The target was a four helix bundle protein from Chloroflexota.

Target sequence: MPYERLEDLRVYQTAIEIADAIWDETIHWKFFEKDTLGKQLVRAADSISANIAESYGRTGTKDVVHFLIYARGSLYETKDHLEKALRRKLVSPDRGIAILKRLAELAPALNAYITAKRKILRQRPTT

Starting nanobody, numbered sequentially rather than by an antibody scheme: QVQLVESGGGLVQPGRSLRLSCAASGYILSPYTVAWYRQAPGKQRELVASILSSGLELYADSVKGRFTISRDNGKNTVYLQMNSLKPEDTAVYYCNVVTINYWGQGTQVTVSS

Predicted complex (target, then binder):
């Protein structure tokens, strides 16, 4: 594996930016909204970068892909909870659309990264 | 080549209605969040309305109750129904496919007082 540092990885940087934007929105919510939707939204957003970081600490290609797929799952969960927040008027339309744009940019980048890792796995000899 | 074309603008009197269309060619619009923005002379571009891939509709406070955004996936088109138009609605209206950051050329709406 090349020695690209985790913090220099583009998909990781974007995931952190999304998590920070979600935190900045949710930290000011009232207690009920924080304790219900806010918890779930923050957990999902933080899990994107956490699962990318977990993949970075793995040595087996199958394990790497496994955690990157979990990161992708957390991305879609973040989108789902964010749309609930928008529907419930907990996030302004302008800010919500800005975060959705970042999620939409991350999704194909993460998919490309997963595909690259899967290609390495498929090319390995089985002998 | 992908294109995004707005239509339906015009000159109308206050209190009248217009329906704007945003039609995509070269790609399917339905998986994307689509937003209408407007820009008045000397002003910054502002969000008017958006429709998410889920169908959730979002509106700026200044247009809530007067404008309705909708999507017709069969025609690969998003609409903005603008009712009870006011002089302050005068602007160039732009359609934006948020995910891929595609913008149309804009359509002029003028509400003369």
């Amino acid at each position: 594996m090349p020695y690209e540092r985790l913090e220099d990885l583009r998909v990781y940087q974007t995931a952190i930016e999304i998590a920070d934007a979600i935190w900045d929105e949710t930290i000011h919510w009232k207690f009920f909204e924080k304790d219900t939707l806010g918890k779930q939204l923050v957990r999902a957003a933080d899990s994107i970068s956490a699962n990318i970081a977990e993949s970075y600490g793995r040595t087996g290609t199958k394990d790497v892909v496994h955690f990157l797929i979990y990161a992708r799952g957390s991305l879609y969960e973040t989108k789902d909870h964010l749309e609930k927040a928008l529907r419930r008027k907990l996030v302004s339309p302008d800010r919500g659309i800005a975060i959705l744009k970042r999620l939409a940019e991350l999704a194909p980048a993460l998919n490309a990264y997963i595909t690259a890792k899967r290609k390495i796995l498929r090319q390995r000899p089985t002998t | 080549q992908v294109q995004l074309v707005e239509s339906g603008g015009g000159l109308v009197q206050p209190g009248r209605s217009l329906r704007l269309s945003c039609a995509a060619s070269g790609y399917i619009l339905s998986p994307y969040t689509v937003a209408w923005y407007r820009q008045a002379p000397g002003k910054q571009r502002e969000l008017v309305a958006s429709i998410l891939s889920s169908g959730l509709e979002l509106y700026a406070d200044s247009v809530k109750g007067r404008f309705t955004i909708s999507r017709d996936n069969g025609k690969n088109t998003v609409y903005l129904q603008m009712n009870s138009l006011k002089p302050e609605d005068t602007a160039v209206y732009y359609c934006n496919v948020v995910t891929i950051n595609y913008w149309g050329q804009g359509t002029q709406v003028t509400v003369s007082s």

All structures and outcomes here were computed, and none was measured in an experiment.

Carrying L52N in CDR2, the complex appeared far less stable in the prediction than the starting one. The binder's Leu52 had packed against target Glu83 and Leu100, whereas the mutant could not be placed reliably on the target. Asparagine is close to leucine in size but polar, so the likely cost was the loss of nonpolar packing against the helices.

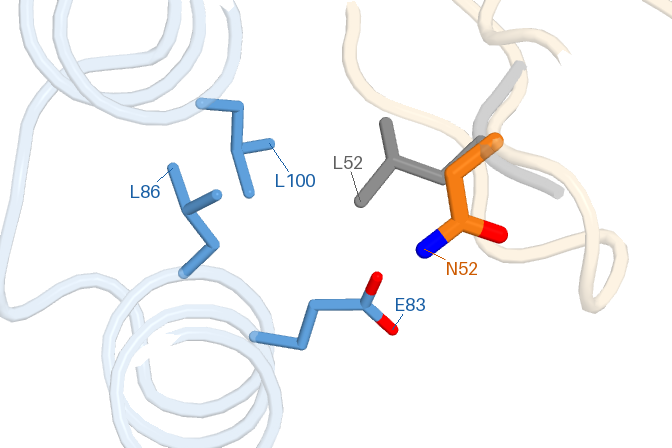
L52N laid onto the earlier design's pose, with the old side chain in gray, the new one in orange and target Glu83, Leu86 and Leu100 in blue. The close-ups each come from a single predicted structure, whose polar contacts are dashed; the text follows the consensus of the predictions, so the two can differ.

Introducing L52F into the binder sharply decreased its predicted affinity. Leucine's contacts with target Glu83 and Leu100 again gave way to an uncertain binding mode. Phenylalanine is nonpolar too, so hydrophobicity alone was apparently not enough in this background, and the starting design remained the parent sequence.

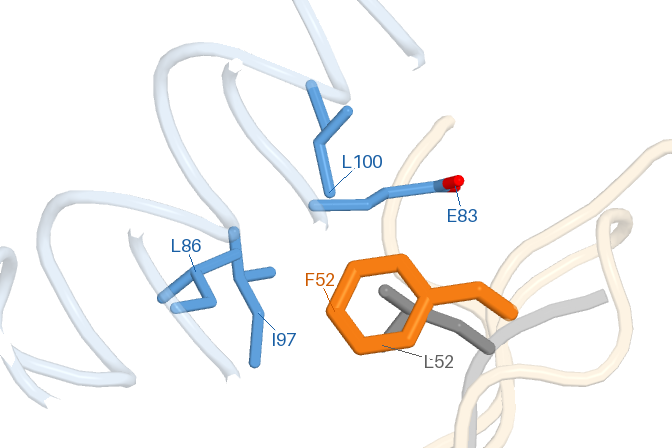
L52F beside target Glu83, Leu86, Ile97 and Leu100.

When T33I was applied to CDR1, predicted binding went up. The binder's Thr33 had made no consistent contact with the target, while Ile33 rested against target Leu100. The replacement kept threonine's beta branch but traded its hydroxyl for hydrocarbon, which plausibly suited a leucine neighbor. Framework Lys64 also no longer sat near the like charge of target Lys89. T33I entered the parent sequence.

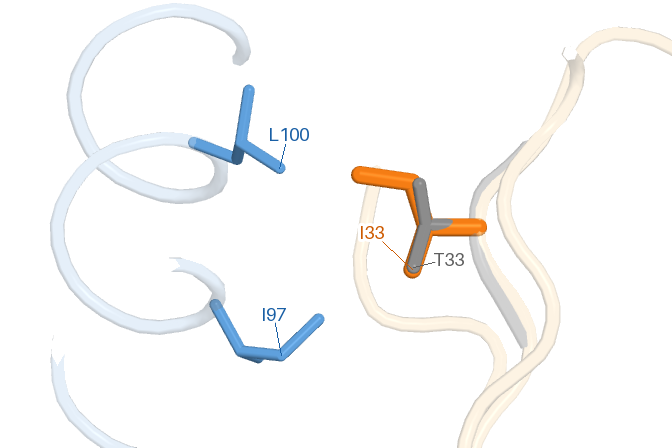
T33I with target Ile97 and Leu100.

Carrying L58I in CDR2, the binder was predicted to bind far worse than the parent sequence. Its Leu58 had lain across target Leu86, Pro93 and Ile97, and isoleucine let go of Ile97. Binder Leu56 also lost target Leu86, and binder Lys64 was back near target Lys89. Moving the branch closer to the backbone probably spoiled the fit to this nonpolar patch.

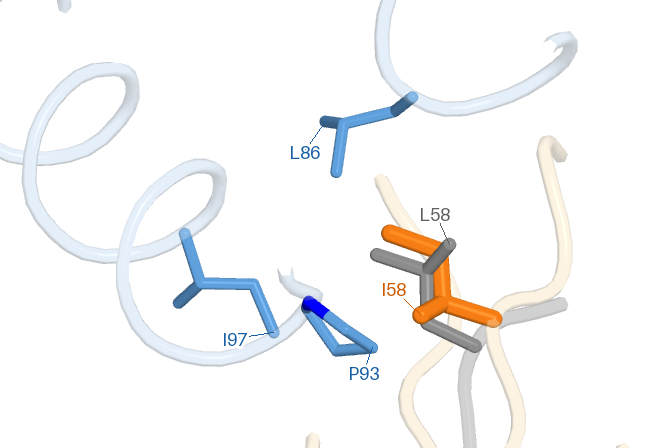
L58I next to target Leu86, Pro93 and Ile97.

With L56I made in CDR2, the binder was expected to bind about equally well. Leu56 had touched target Leu86 and Arg87; isoleucine kept Arg87 and exchanged Leu86 for Glu83, while binder Lys64 again approached target Lys89. This position seemed able to accommodate a differently shaped aliphatic side chain, but the replacement was not kept.

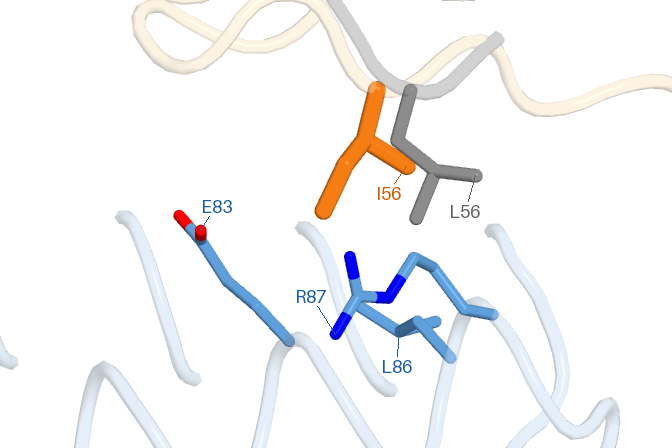
L56I with target Glu83, Leu86 and Arg87.

When the binder took on L52W/L56F, the result was a large loss of predicted binding. Its Leu52 had met target Glu83 and Leu100, and its Leu56 target Leu86 and Arg87, but the mutant had no dependable docked arrangement. The larger rings may have crowded the interface, although neither replacement could be blamed individually.

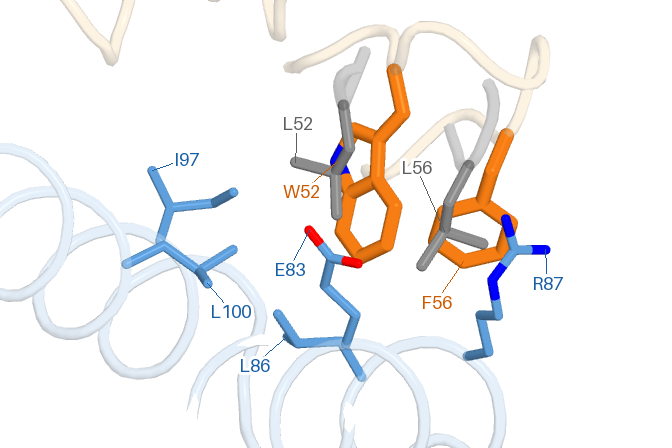
L52W/L56F among target Glu83, Leu86, Arg87, Ile97 and Leu100.

Carrying T99D in CDR3, the modelled complex appeared more stable than that of the parent sequence. The binder's Thr99 had only grazed target Ala104, and aspartate packed against it. That contact hardly explains a preference for a carboxylate, so attraction to a positive charge on the target may have contributed. T99D joined T33I in the parent sequence.

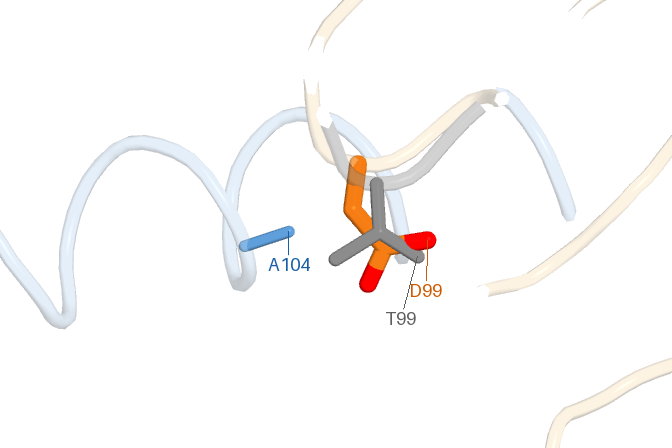
T99D beside target Ala104.

Introducing L52F into this updated parent sequence left its predicted affinity essentially unchanged. The ring kept leucine's contacts with target Glu83 and Leu100 and also reached Leu86 and Ile97. Binder Tyr37 and Leu47 gained packing against target Lys101 and Ile97, respectively, and binder Ser54 hydrogen bonded to target Arg87. In exchange, binder Ser50, Leu56 and Asp99 lost their respective packing against target Ile97, Leu86 and Ala104, so gains and losses may have cancelled.

The mutant was not kept. Still, the same replacement had fared very badly before T33I and T99D were present, which showed how much its effect depended on the surrounding sequence.

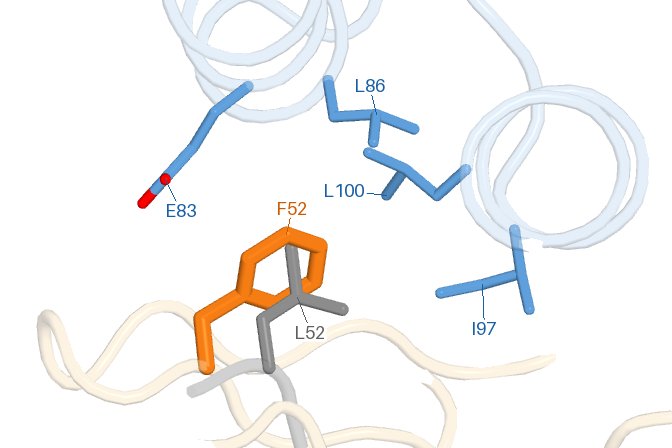
L52F with target Glu83, Leu86, Ile97 and Leu100.

When L52F/S53P was applied, computed binding went up. Phe52 again spread over target Glu83, Leu86, Ile97 and Leu100. Next to it in CDR2, Ser53 had only brushed target Lys79, and proline made no lasting contact. Binder Tyr37 packed against target Lys101, and binder Asn96 hydrogen bonded to the same lysine. Binder Leu47 traded target Asp94 for Ile97, while binder Ile33 and Leu56 lost their packing against target Leu100 and Leu86, respectively.

Since L52F alone had been neutral, proline appeared to make the difference, at least beside Phe52. Its restricted backbone may have held the loop in a shape that suited the ring. Both replacements were carried forward.

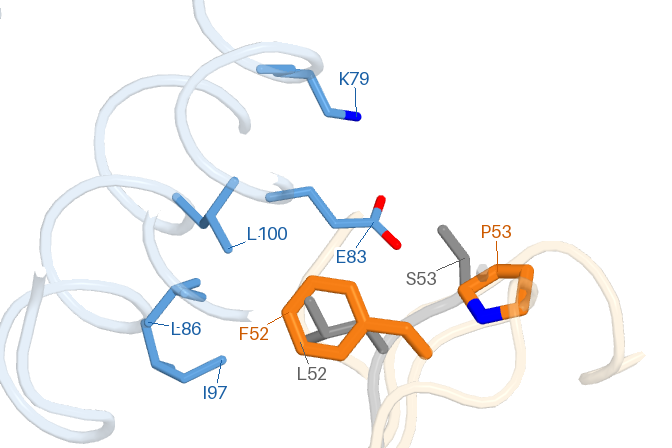
L52F/S53P with target Lys79, Glu83, Leu86, Ile97 and Leu100.

Carrying L56Y/Y59R in CDR2, the binder was predicted to bind much worse than the parent sequence. Its Leu56 had leaned on target Arg87 and its Tyr59 had lightly touched target Pro93, but the mutant's position on the target was uncertain. Either the extra bulk at 56 or the new positive charge at 59 could have been responsible.

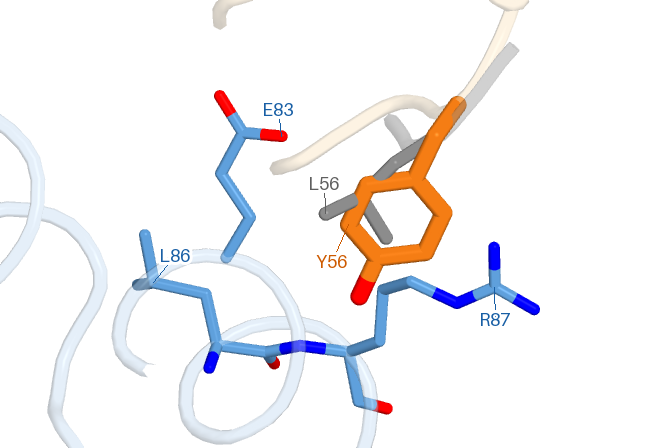
The L56Y replacement with target Glu83, Leu86 and Arg87.

With F52L/L58I made, the binder was expected to bind far worse. Leu52 held on to target Glu83 and Leu100 but gave up Leu86 and Ile97, whereas Ile58 kept the same partners as Leu58. Binder Tyr37 and Asn96 both lost target Lys101, although binder Ile33 regained target Leu100 and binder Leu47 regained target Asp94. L58I had been harmful on its own earlier, but its share here could not be separated from the removal of the ring.

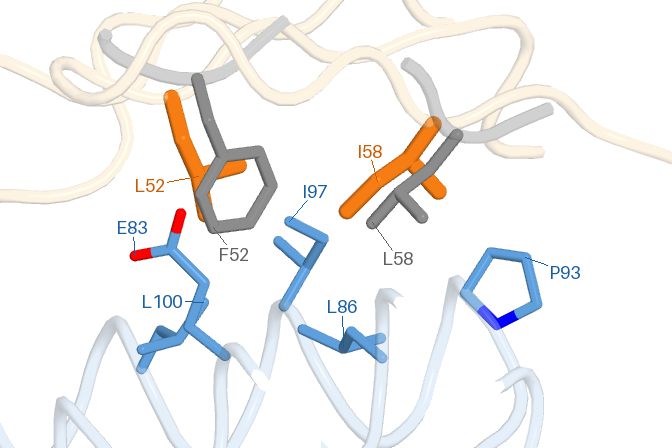
F52L/L58I among target Glu83, Leu86, Pro93, Ile97 and Leu100.

Giving the binder I33K resulted in a large loss of modelled binding. Its Ile33 had been only in light contact with target Ile97 and Leu100, yet with lysine no convincing complex emerged. A charged group is costly to strip of water, and these nonpolar neighbors probably offered nothing in return.

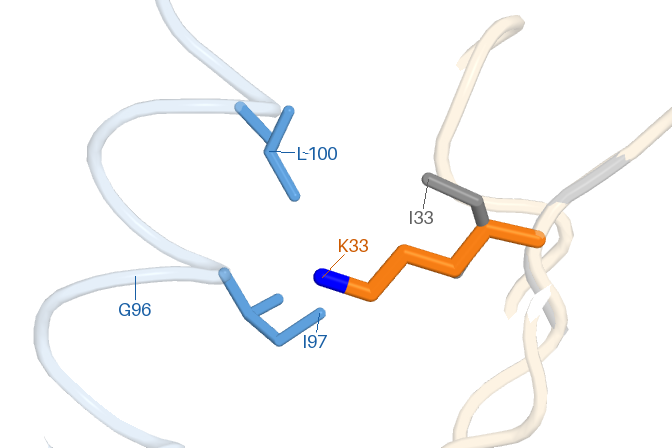
I33K laid onto the earlier design's pose, with target Gly96, Ile97 and Leu100.

Carrying F52Y, the predicted complex appeared far less stable than that of the parent sequence. The binder's Phe52 had nestled among target Glu83, Leu86, Ile97 and Leu100, and the tyrosine mutant could not be positioned with any certainty. The only addition was a hydroxyl, which suggested that the tip of the ring had no spare room or no suitable hydrogen bond partner.

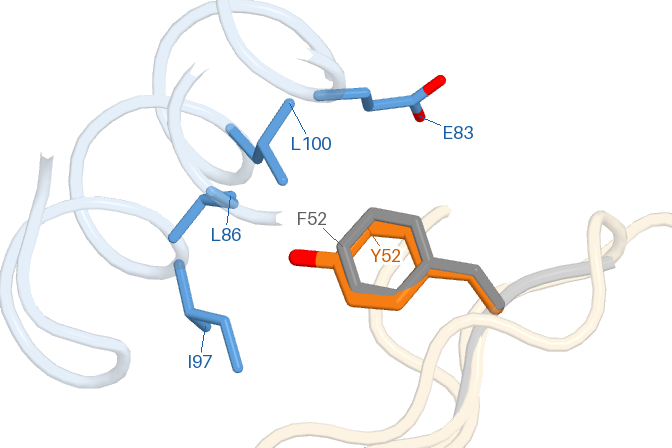
F52Y beside target Glu83, Leu86, Ile97 and Leu100.

Introducing L58M greatly decreased the binder's predicted affinity. Methionine touched target Leu86, Pro93 and Ile97 just as leucine had, and binder Val98 even gained packing against target Leu100, so the contacts did not explain the result. The more flexible side chain may have fitted less snugly or cost more to hold in place.

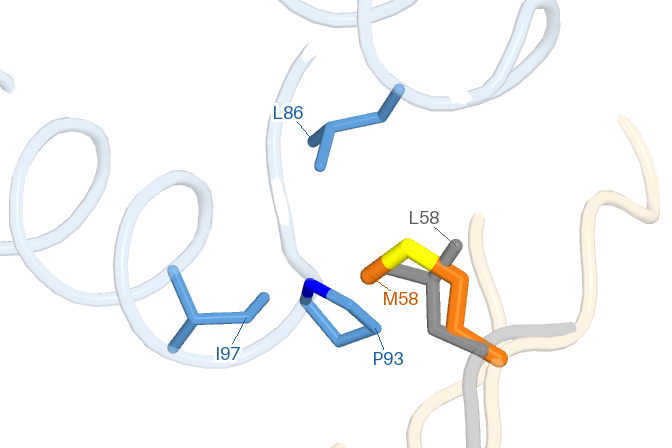
L58M with target Leu86, Pro93 and Ile97.

When L56D was applied, computed binding dropped steeply. The binder's Leu56 had packed against target Arg87, and although aspartate can pair with arginine, the mutant had no well-defined binding mode. Taken with the earlier tolerance of isoleucine, this suggested that nonpolar packing mattered more here than a complementary charge, which nearby target Glu83 might also have repelled.

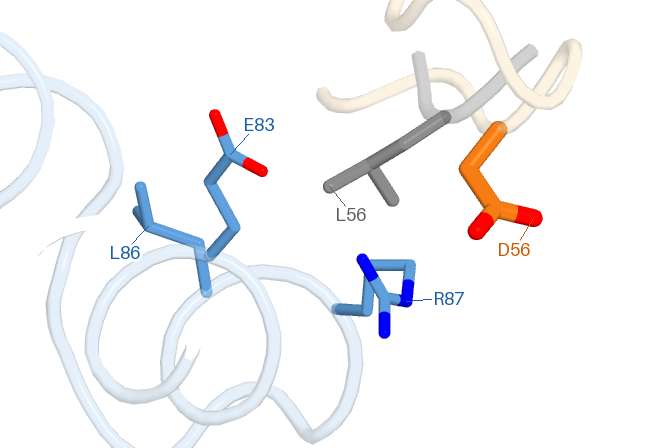
L56D next to target Glu83, Leu86 and Arg87.

Carrying I33Y/S50V, the binder was predicted to bind far worse than the parent sequence. Both positions had been only marginally in contact; now Tyr33 in CDR1 packed against target Lys79 and Leu100, and Val50 in CDR2 against target Ile97. Binder Tyr37 also gained a hydrogen bond to target Lys101. However, binder Phe52 lost target Leu100 and binder Leu58 lost target Ile97, so the pair may have displaced more valuable contacts than it added.

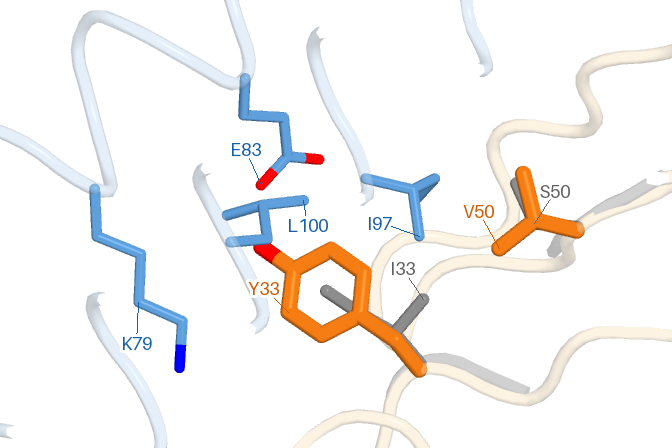
I33Y/S50V with target Lys79, Glu83, Ile97 and Leu100.

With I33V made, the binder was expected to bind about as well as the parent sequence. Isoleucine had skimmed target Ile97 and Leu100, the shorter valine skimmed only Ile97, and binder Leu58 lost its packing against that residue. A smaller nonpolar, beta-branched side chain seemed adequate here, but Ile33 was retained.

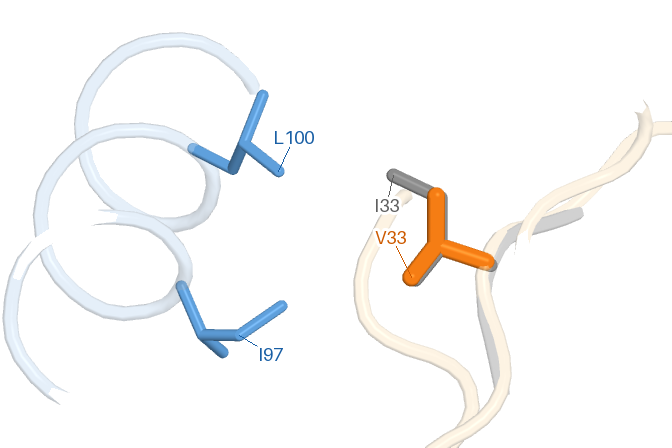
I33V beside target Ile97 and Leu100.

The best design overall carried T33I/L52F/S53P/T99D. It was predicted to bind far better than the starting nanobody, and its interface was modelled with confidence.

Final sequence: QVQLVESGGGLVQPGRSLRLSCAASGYILSPYIVAWYRQAPGKQRELVASIFPSGLELYADSVKGRFTISRDNGKNTVYLQMNSLKPEDTAVYYCNVVDINYWGQGTQVTVSS

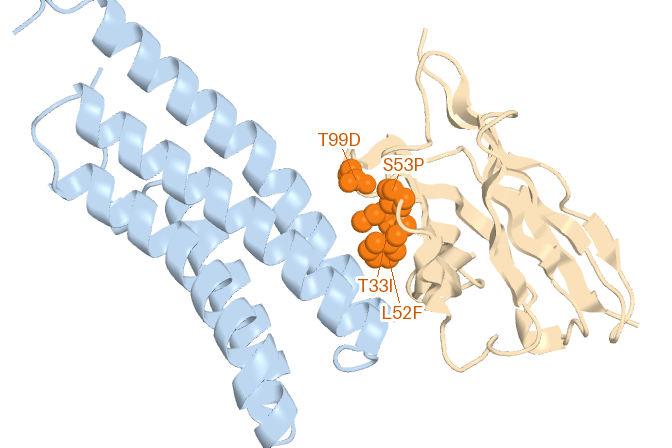
The whole final complex, with the target in pale blue, the binder in pale orange and the side chains that differ from the start as orange spheres.

For this target, the predictions favored closely fitted nonpolar side chains from CDR2 against the helical patch of Leu86, Pro93, Ile97 and Leu100. Binder Phe52 and Leu58 carried that packing, helped by framework Leu47, and the phenylalanine came out ahead only when paired with Pro53. Binder position 58 did best with leucine specifically, while position 56 accepted leucine or isoleucine against target Arg87, and position 33 accepted isoleucine or valine.

Around that core, the favored design engaged the target's charged residues. Binder Ser54 hydrogen bonded to target Glu83, and binder Tyr37 and Asn96 held target Lys101. In the final model, binder Asp99 formed a salt bridge with target Lys79, a plausible reason to prefer an acid there.

The predictions argued against giving the binder a polar group at 52, lysine at 33, aspartate at 56, or isoleucine or methionine at 58. Aromatic rings at 33 or 56 and tryptophan at 52 also fared badly, though they were tried only in double mutants. Extra contacts alone did not ensure better predicted binding, particularly when they came at the expense of the packing by Phe52 and Leu58.